The target is a DjlA N-terminal domain-containing co-chaperone protein from Runella, possibly just one domain of it: MEALSPLLYSGLGSIIYALIKFDGRMQSEESLNARLILLDQGPLGVQAVHSFQLCEHYRKSVEEAYHSAMNCFVSHKKELNHEVKQYFIGVMRKIVKSDNRVTRKEVEFLKKFREDLHNI

The starting binder is a 90-residue miniprotein: NSSKKISKKDLEEILKKAREIHDPKSYKRLAELAKRMAGDEATFDEVDEFVDLAYEKEAGPLVVGMMYEAAKKAKNKRLVEHLKKKILGI

The two are predicted to dock like this:
Amino acid sequence: MEALSPLLYSGLGSIIYALIKFDGRMQSEESLNARLILLDQGPLGVQAVHSFQLCEHYRKSVEEAYHSAMNCFVSHKKELNHEVKQYFIGVMRKIVKSDNRVTRKEVEFLKKFREDLHNI
Amino acid sequence: NSSKKISKKDLEEILKKAREIHDPKSYKRLAELAKRMAGDEATFDEVDEFVDLAYEKEAGPLVVGMMYEAAKKAKNKRLVEHLKKKILGI
Repeated sequence: MEALSPLLYSGLGSIIYALIKFDGRMQSEESLNARLILLDQGPLGVQAVHSFQLCEHYRKSVEEAYHSAMNCFVSHKKELNHEVKQYFIGVMRKIVKSDNRVTRKEVEFLKKFREDLHNI
Repeated sequence: NSSKKISKKDLEEILKKAREIHDPKSYKRLAELAKRMAGDEATFDEVDEFVDLAYEKEAGPLVVGMMYEAAKKAKNKRLVEHLKKKILGI
């Protein structure tokens, strides 16, 4: 976690936006809950919140936000080690579990994301 | 000591190094400043000036994140709420 590029956290923010929008539950409560969880991820969590809010501002599609996140991760591949990958997946799981419901869409999204992340 | 005011010029250089080259010394100085400000050494206006300068130098999320963590550790509830509102736009 030390000395990670803020741009990795921009990717995290974009992928969380994509997850919530993909599930079809992007409403103000879900947005706020996701941003609160991101805010608690230490100093760089604010970078993730910033990226999430930019995605909202520009009304990015799921595909656009996913692509943006993957570009951030690819660009910072050397810092994106196994521990960081597992950490980011863990944050996504925390957001999924925060509404006491894990949907099939969310599970498939996480599965695809994990596969794509490991192919970097 | 480091409690004396850092010139605006020196702070701008610290922010630039933190943003552009991820300089560990600059990160440490910013974190120490955030810790001091969160410990009731700064008014909300002084915090906002620090944050606004950081945004001007494209290090806003970094500095706000440091301030937020420092405020939580200092149990400075009023500053935590102030920063939360600023970050989330609420």

The site is a mostly helical surface where the target's greasy Leu36, Leu39, Pro43 and Val46 lie among its polar Arg35, Asp40, Gln47, His50 and Gln53. The binder initially meets it with its fourth and fifth helices. Every structure and binding effect here is a computed prediction, with nothing measured.

What is the expected affinity change when the binder's proline 61 goes to phenylalanine? A large increase. Proline, in the fourth helix, rests against the target's Gln47 and His50. The aromatic ring keeps both and also reaches Val46, probably burying more greasy surface, while binder Tyr55 and Leu62 pick up contacts. This mutant becomes the best design so far.

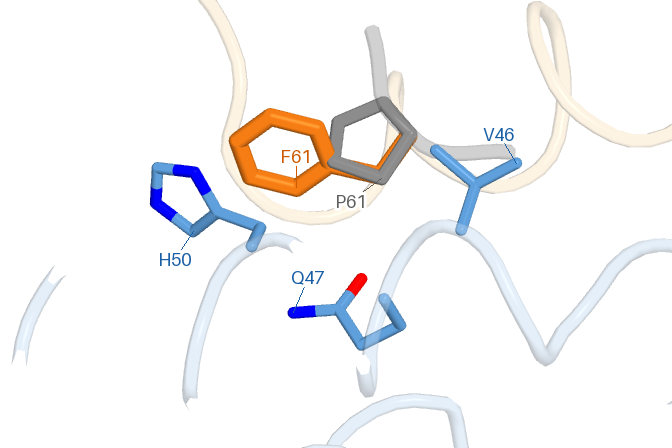
Proline 61 (old side chain, gray) to phenylalanine (new, orange), with the target's Val46, Gln47 and His50 in blue. Only one of the repeated predictions is pictured each time, with dashes for its possible hydrogen bonds; the description keeps to bonds found in a majority of the models.

Would a mutant taking valine 64 to phenylalanine, tyrosine 68 to leucine and glutamate 69 to leucine outcompete that design? No, it is predicted to lose badly. The binder docks differently: Phe64 lands on the target's Leu32, Arg35 and Gln53, Leu68 adds Leu36 to Leu39, and position 69 leaves Gly42 and Pro43. The ring may be too bulky for valine's place, but these fourth-helix replacements can't be judged separately.

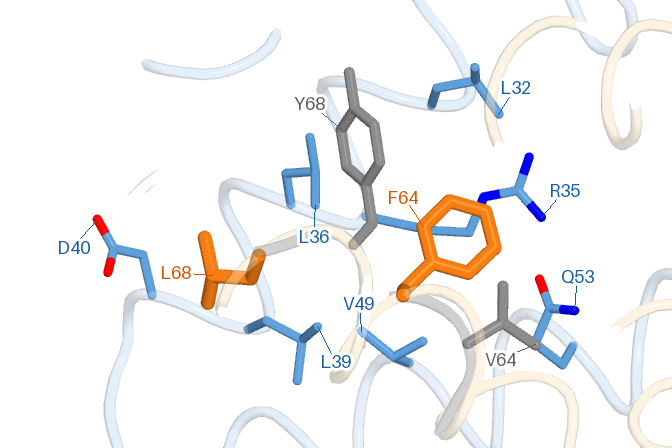
Valine 64 to phenylalanine and tyrosine 68 to leucine near the target's Leu32, Arg35, Leu36 and Leu39, with the old binder laid onto the new pose.

Any binding penalty from serine 26 to threonine, phenylalanine 61 back to proline and glutamate 69 to valine? None; the prediction is a bonus. Position 26 has no lasting target contact either way, and proline now touches the same three residues as phenylalanine did. Valine takes over glutamate's place on the target's Gly42 and Pro43, a nonpolar patch that plausibly prefers an uncharged neighbour. Binder Glu58 also engages the target's Leu7 and Gln47. No single replacement can take the credit, and all three carry forward into the new best design so far.

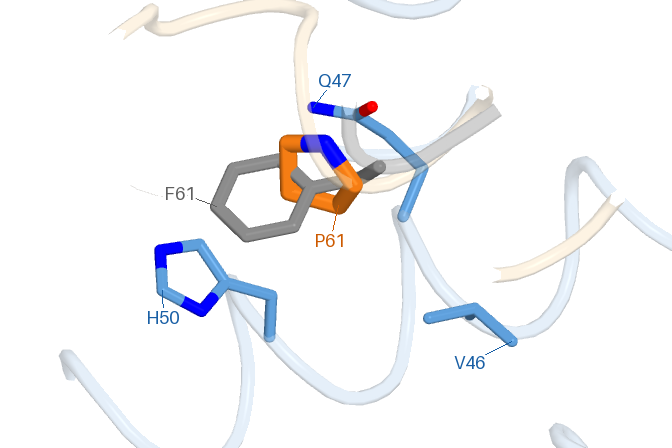
Phenylalanine 61 to proline beside the target's Val46, Gln47 and His50.

How is affinity expected to change with tyrosine 55 to asparagine, valine 64 to alanine and glycine 65 to glutamine? It drops steeply, and no reliable binding arrangement emerges. Tyr55 had been touching the target's His50, Val64 its Val46, and Gly65 grazing Pro43 and Val46. Shrinking the first two could leave gaps, while glutamine could crowd the interface.

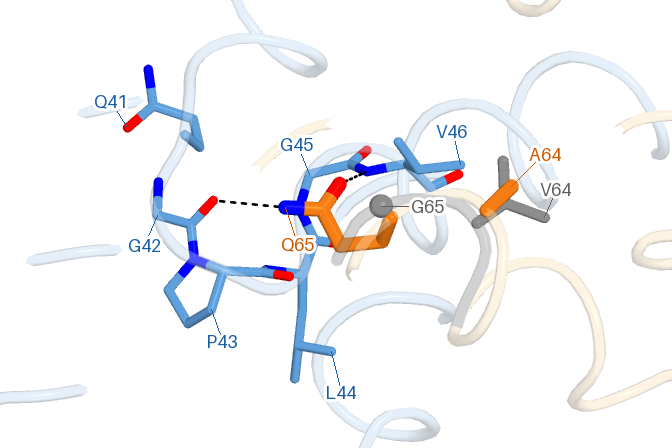
Glycine 65 to glutamine and valine 64 to alanine, with the target's stretch from Gln41 to Val46.

Would glutamate 58 to aspartate, glycine 65 to alanine and leucine 88 to lysine beat the best design so far? No, this mutant is predicted to lose heavily, again without a dependable model of the complex. Aspartate shortens a loop residue that reached the target's Leu7, and alanine adds a methyl close to its Pro43. Lysine puts a positive charge where leucine lay against the target's Leu39 and positive Arg35. Any of these could hurt.

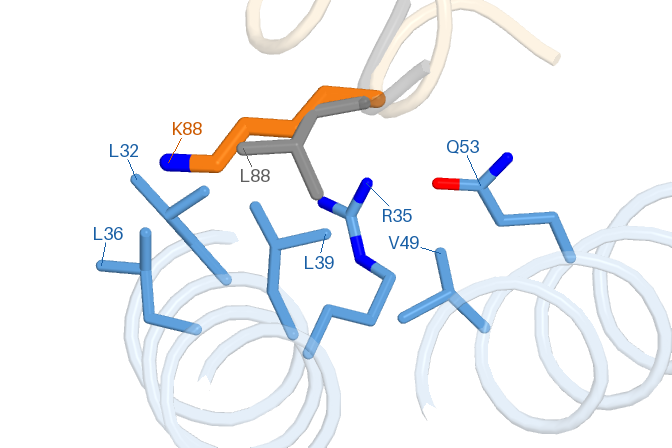
Leucine 88 to lysine near the target's Arg35 and Leu39, with the mutant laid onto the earlier design's pose.

Is there a binding penalty for tyrosine 55 to phenylalanine, glutamate 58 to tyrosine and proline 61 to tyrosine? Yes, a clear one is predicted. Tyr58 hydrogen bonds to the target's Ser10 and Gln47, Tyr61 does so to His50, and Phe55 shifts from His50 to Val46. But binder Ala59 and Leu62 both leave the target's Pro6, and Leu62 loses its backbone hydrogen bond with Gln47. The new bonds seem not to repay the disturbance.

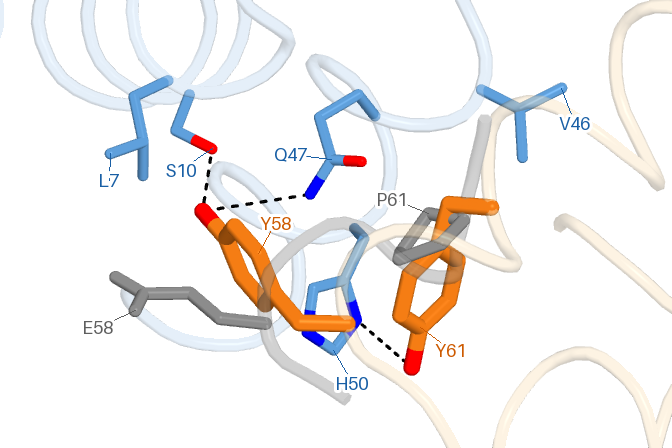
Proline 61 and glutamate 58, each to tyrosine, with the target's Leu7, Ser10, Gln47 and His50.

What happens to expected affinity with tyrosine 55 to tryptophan, proline 61 to methionine and tyrosine 68 to arginine? It falls sharply. The complex is too uncertain to show new contacts. Arginine brings charge to a position that covered the target's Leu39, and the other two enlarge residues beside its His50, so the blame can't be assigned.

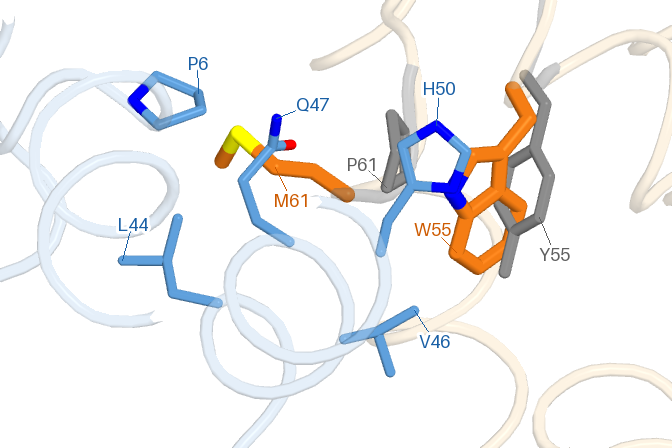
Proline 61 to methionine and tyrosine 55 to tryptophan near the target's Val46, Gln47 and His50, with the mutant laid onto the earlier design's pose.

Would proline 61 to serine alone outcompete the best design so far? No, it is predicted to fall far behind. Serine still touches the target's Val46 and Gln47 but loses His50. Since phenylalanine and proline both reach that histidine, a small polar side chain probably offers too little surface here.

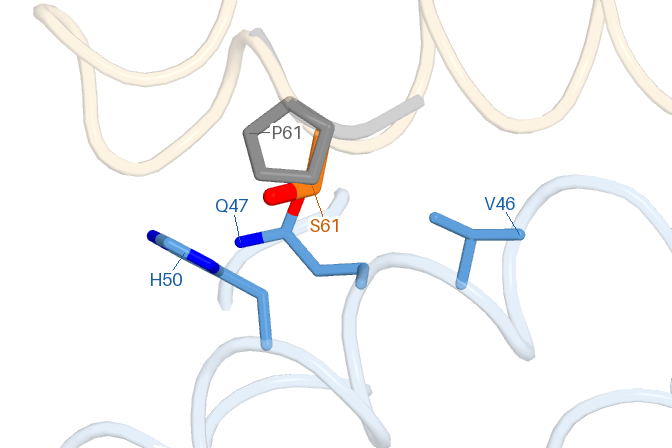
Proline 61 to serine beside the target's Val46, Gln47 and His50.

Any cost to binding from glycine 65 to leucine? Yes, a large predicted one. Glycine only brushes the target's Pro43 and Val46, whereas leucine ends up on Leu39 with the binder repositioned. The lack of a side chain is probably what lets the fourth helix sit close.

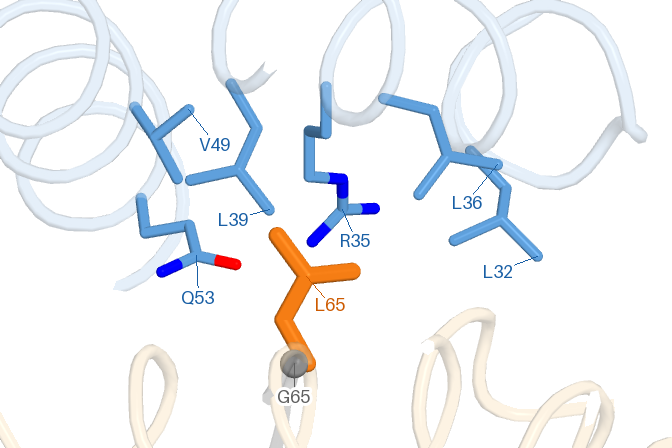
Glycine 65 to leucine near the target's Leu39, with the old binder laid onto the new pose.

What is the expected affinity change for tyrosine 55 to asparagine by itself? None to speak of, so tyrosine stays. Asparagine keeps the contact with the target's His50, and this third-helix position apparently needs no ring. That points to the replacements at 64 and 65 in the earlier triple mutant containing Asn55.

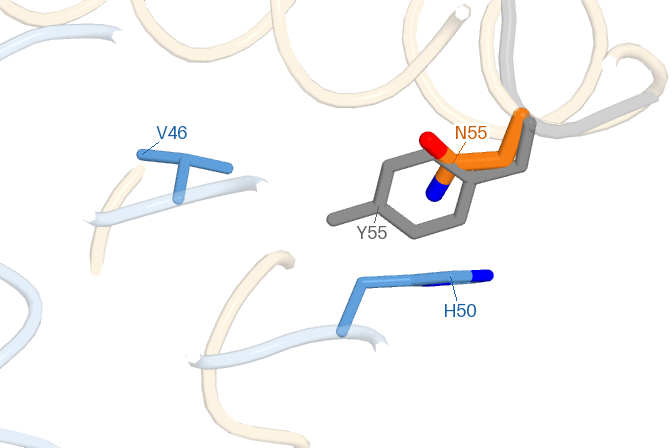
Tyrosine 55 to asparagine with the target's Val46 and His50.

Could valine 64 to isoleucine, valine 69 to serine and isoleucine 87 to valine win out? No, the prediction is far worse. Ile64 still meets the target's Val46, but Ser69 keeps only Pro43, losing Gly42, and Val87 trades Leu39 for Val49. Binder Glu58 also lets go of the target's Leu7 and Gln47. New polar links to the target's Asp40 apparently fail to make up for these losses.

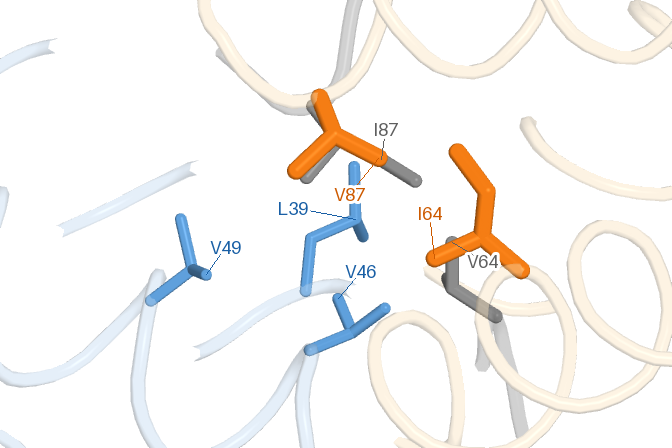
Isoleucine 87 to valine and valine 64 to isoleucine, with the target's Leu39, Val46 and Val49.

Any binding penalty from glycine 65 to methionine? Yes, a heavy one is predicted, and the binder finds no convincing placement. Methionine is more flexible than leucine, yet it seems no easier to accommodate beside the target's Pro43 and Val46.

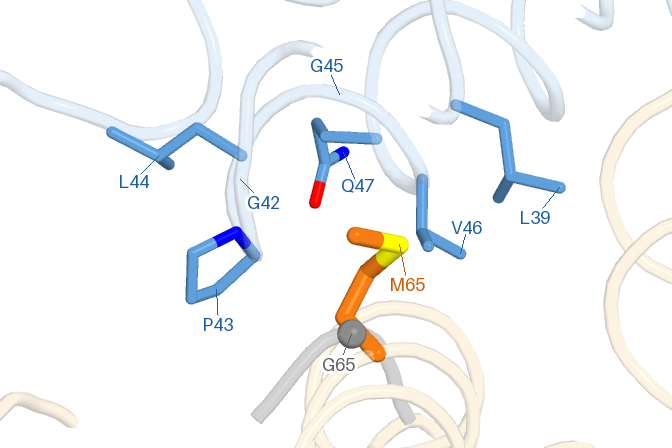
Glycine 65 to methionine near the target's Pro43 and Val46, with the mutant laid onto the earlier design's pose.

What affinity change is expected from glycine 65 to phenylalanine? A large decrease. The ring touches the target's Leu32, Arg35, Leu36 and Val49, but in a different docking arrangement, away from glycine's old neighbours. A well-surrounded side chain evidently need not mean a better interface.

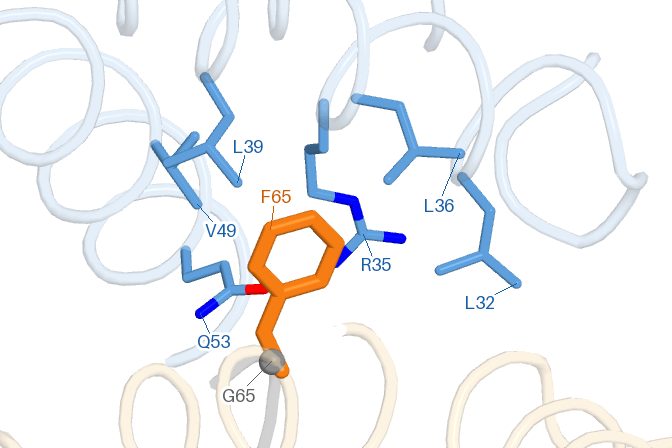
Glycine 65 to phenylalanine among the target's Leu32, Arg35, Leu36 and Val49, with the old binder laid onto the new pose.

Would alanine 59 to proline, tyrosine 68 to phenylalanine and leucine 88 to methionine outcompete the best design so far? No, the mutant is predicted to trail by a wide margin. Phe68 keeps the target's Leu39, and Met88 adds Leu36 to leucine's contacts. Pro59, however, loses the target's Pro6, and binder Glu58 loses Leu7 and its backbone bond with Gln47, though another hydrogen bond to Gln47 forms. Proline may distort the start of the fourth helix, but it isn't tested alone.

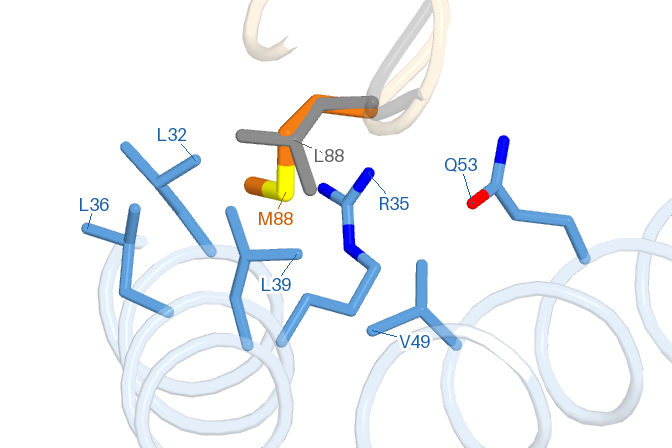
Leucine 88 to methionine beside the target's Arg35, Leu36 and Leu39.

Does lysine 84 to histidine carry a binding penalty? Yes, a large predicted one, with no trustworthy structure for the complex. This fifth-helix lysine only skims the target's Leu36 and Leu39, so its contacts don't explain the result.

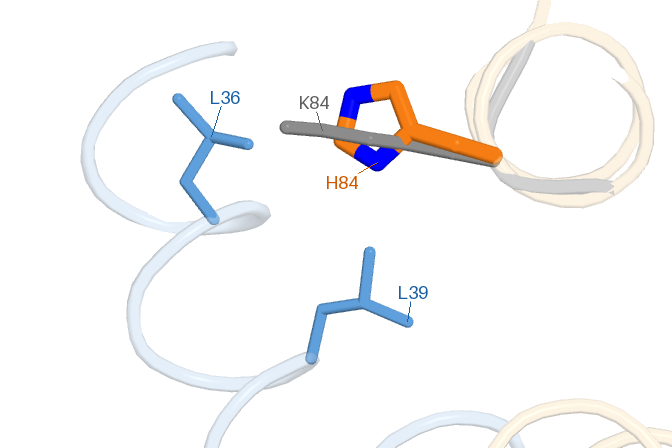
Lysine 84 to histidine near the target's Leu36 and Leu39, with the mutant laid onto the earlier design's pose.

What is the expected affinity change for glutamate 58 to lysine? A steep decrease. Glutamate lies against the target's Leu7 and shares a backbone hydrogen bond with Gln47, and lysine keeps neither. Binder Ala59 and Leu62 also leave the target's Pro6, suggesting that reversing this charge unsettles the whole end of the helix.

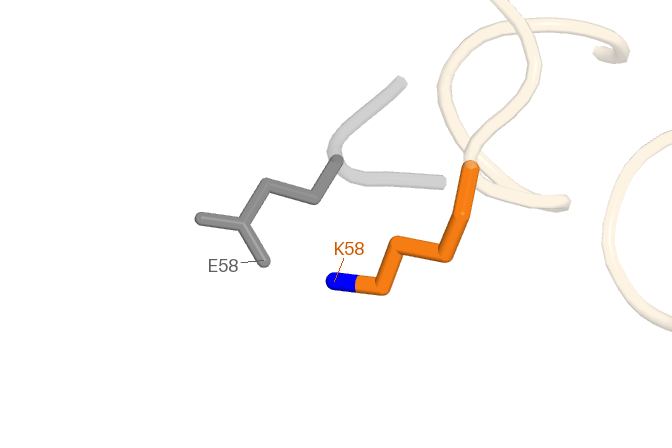
Glutamate 58 to lysine, with the old binder laid onto the new pose and no target residue close enough to draw.

The best design overall differs from the start only by serine 26 to threonine and glutamate 69 to valine, and is predicted to bind far better: NSSKKISKKDLEEILKKAREIHDPKTYKRLAELAKRMAGDEATFDEVDEFVDLAYEKEAGPLVVGMMYVAAKKAKNKRLVEHLKKKILGI

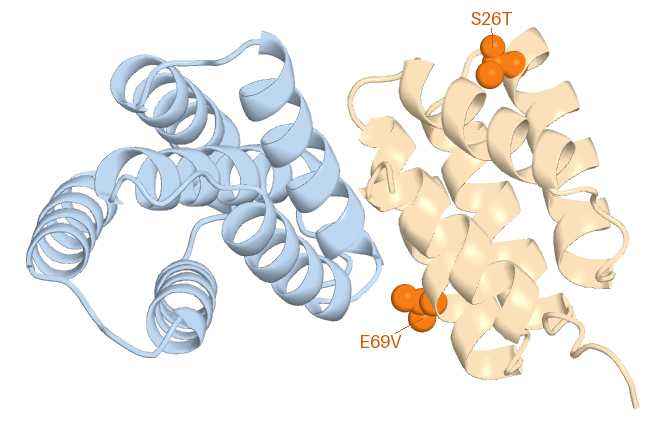
The final complex, with the target pale blue, the binder pale orange and side chains that differ from the start as orange spheres.

The predictions favor a closely seated fourth helix with mostly nonpolar contacts. Binder position 61 wants a ring, proline or phenylalanine, against the target's Val46, Gln47 and His50, and position 65 is best left as glycine. Binder Glu58, Ala59 and Leu62 hold the edge formed by the target's Pro6, Leu7 and Gln47, while position 55 accepts tyrosine or asparagine.

Further along, the best design puts Val64 on the target's Val46, Val69 on its Gly42 and Pro43, and Tyr68, Ile87 and Leu88 around its Leu39. The last two add backbone hydrogen bonds with the target's Gln53 and Arg35. These hydrophobic choices are less certain, since they were only varied in combination.

The modelled results argue against bulk at binder position 65, serine at 61, lysine at 58 and histidine at 84. They also caution against gaining a hydrogen bond or salt bridge at the expense of the existing fit.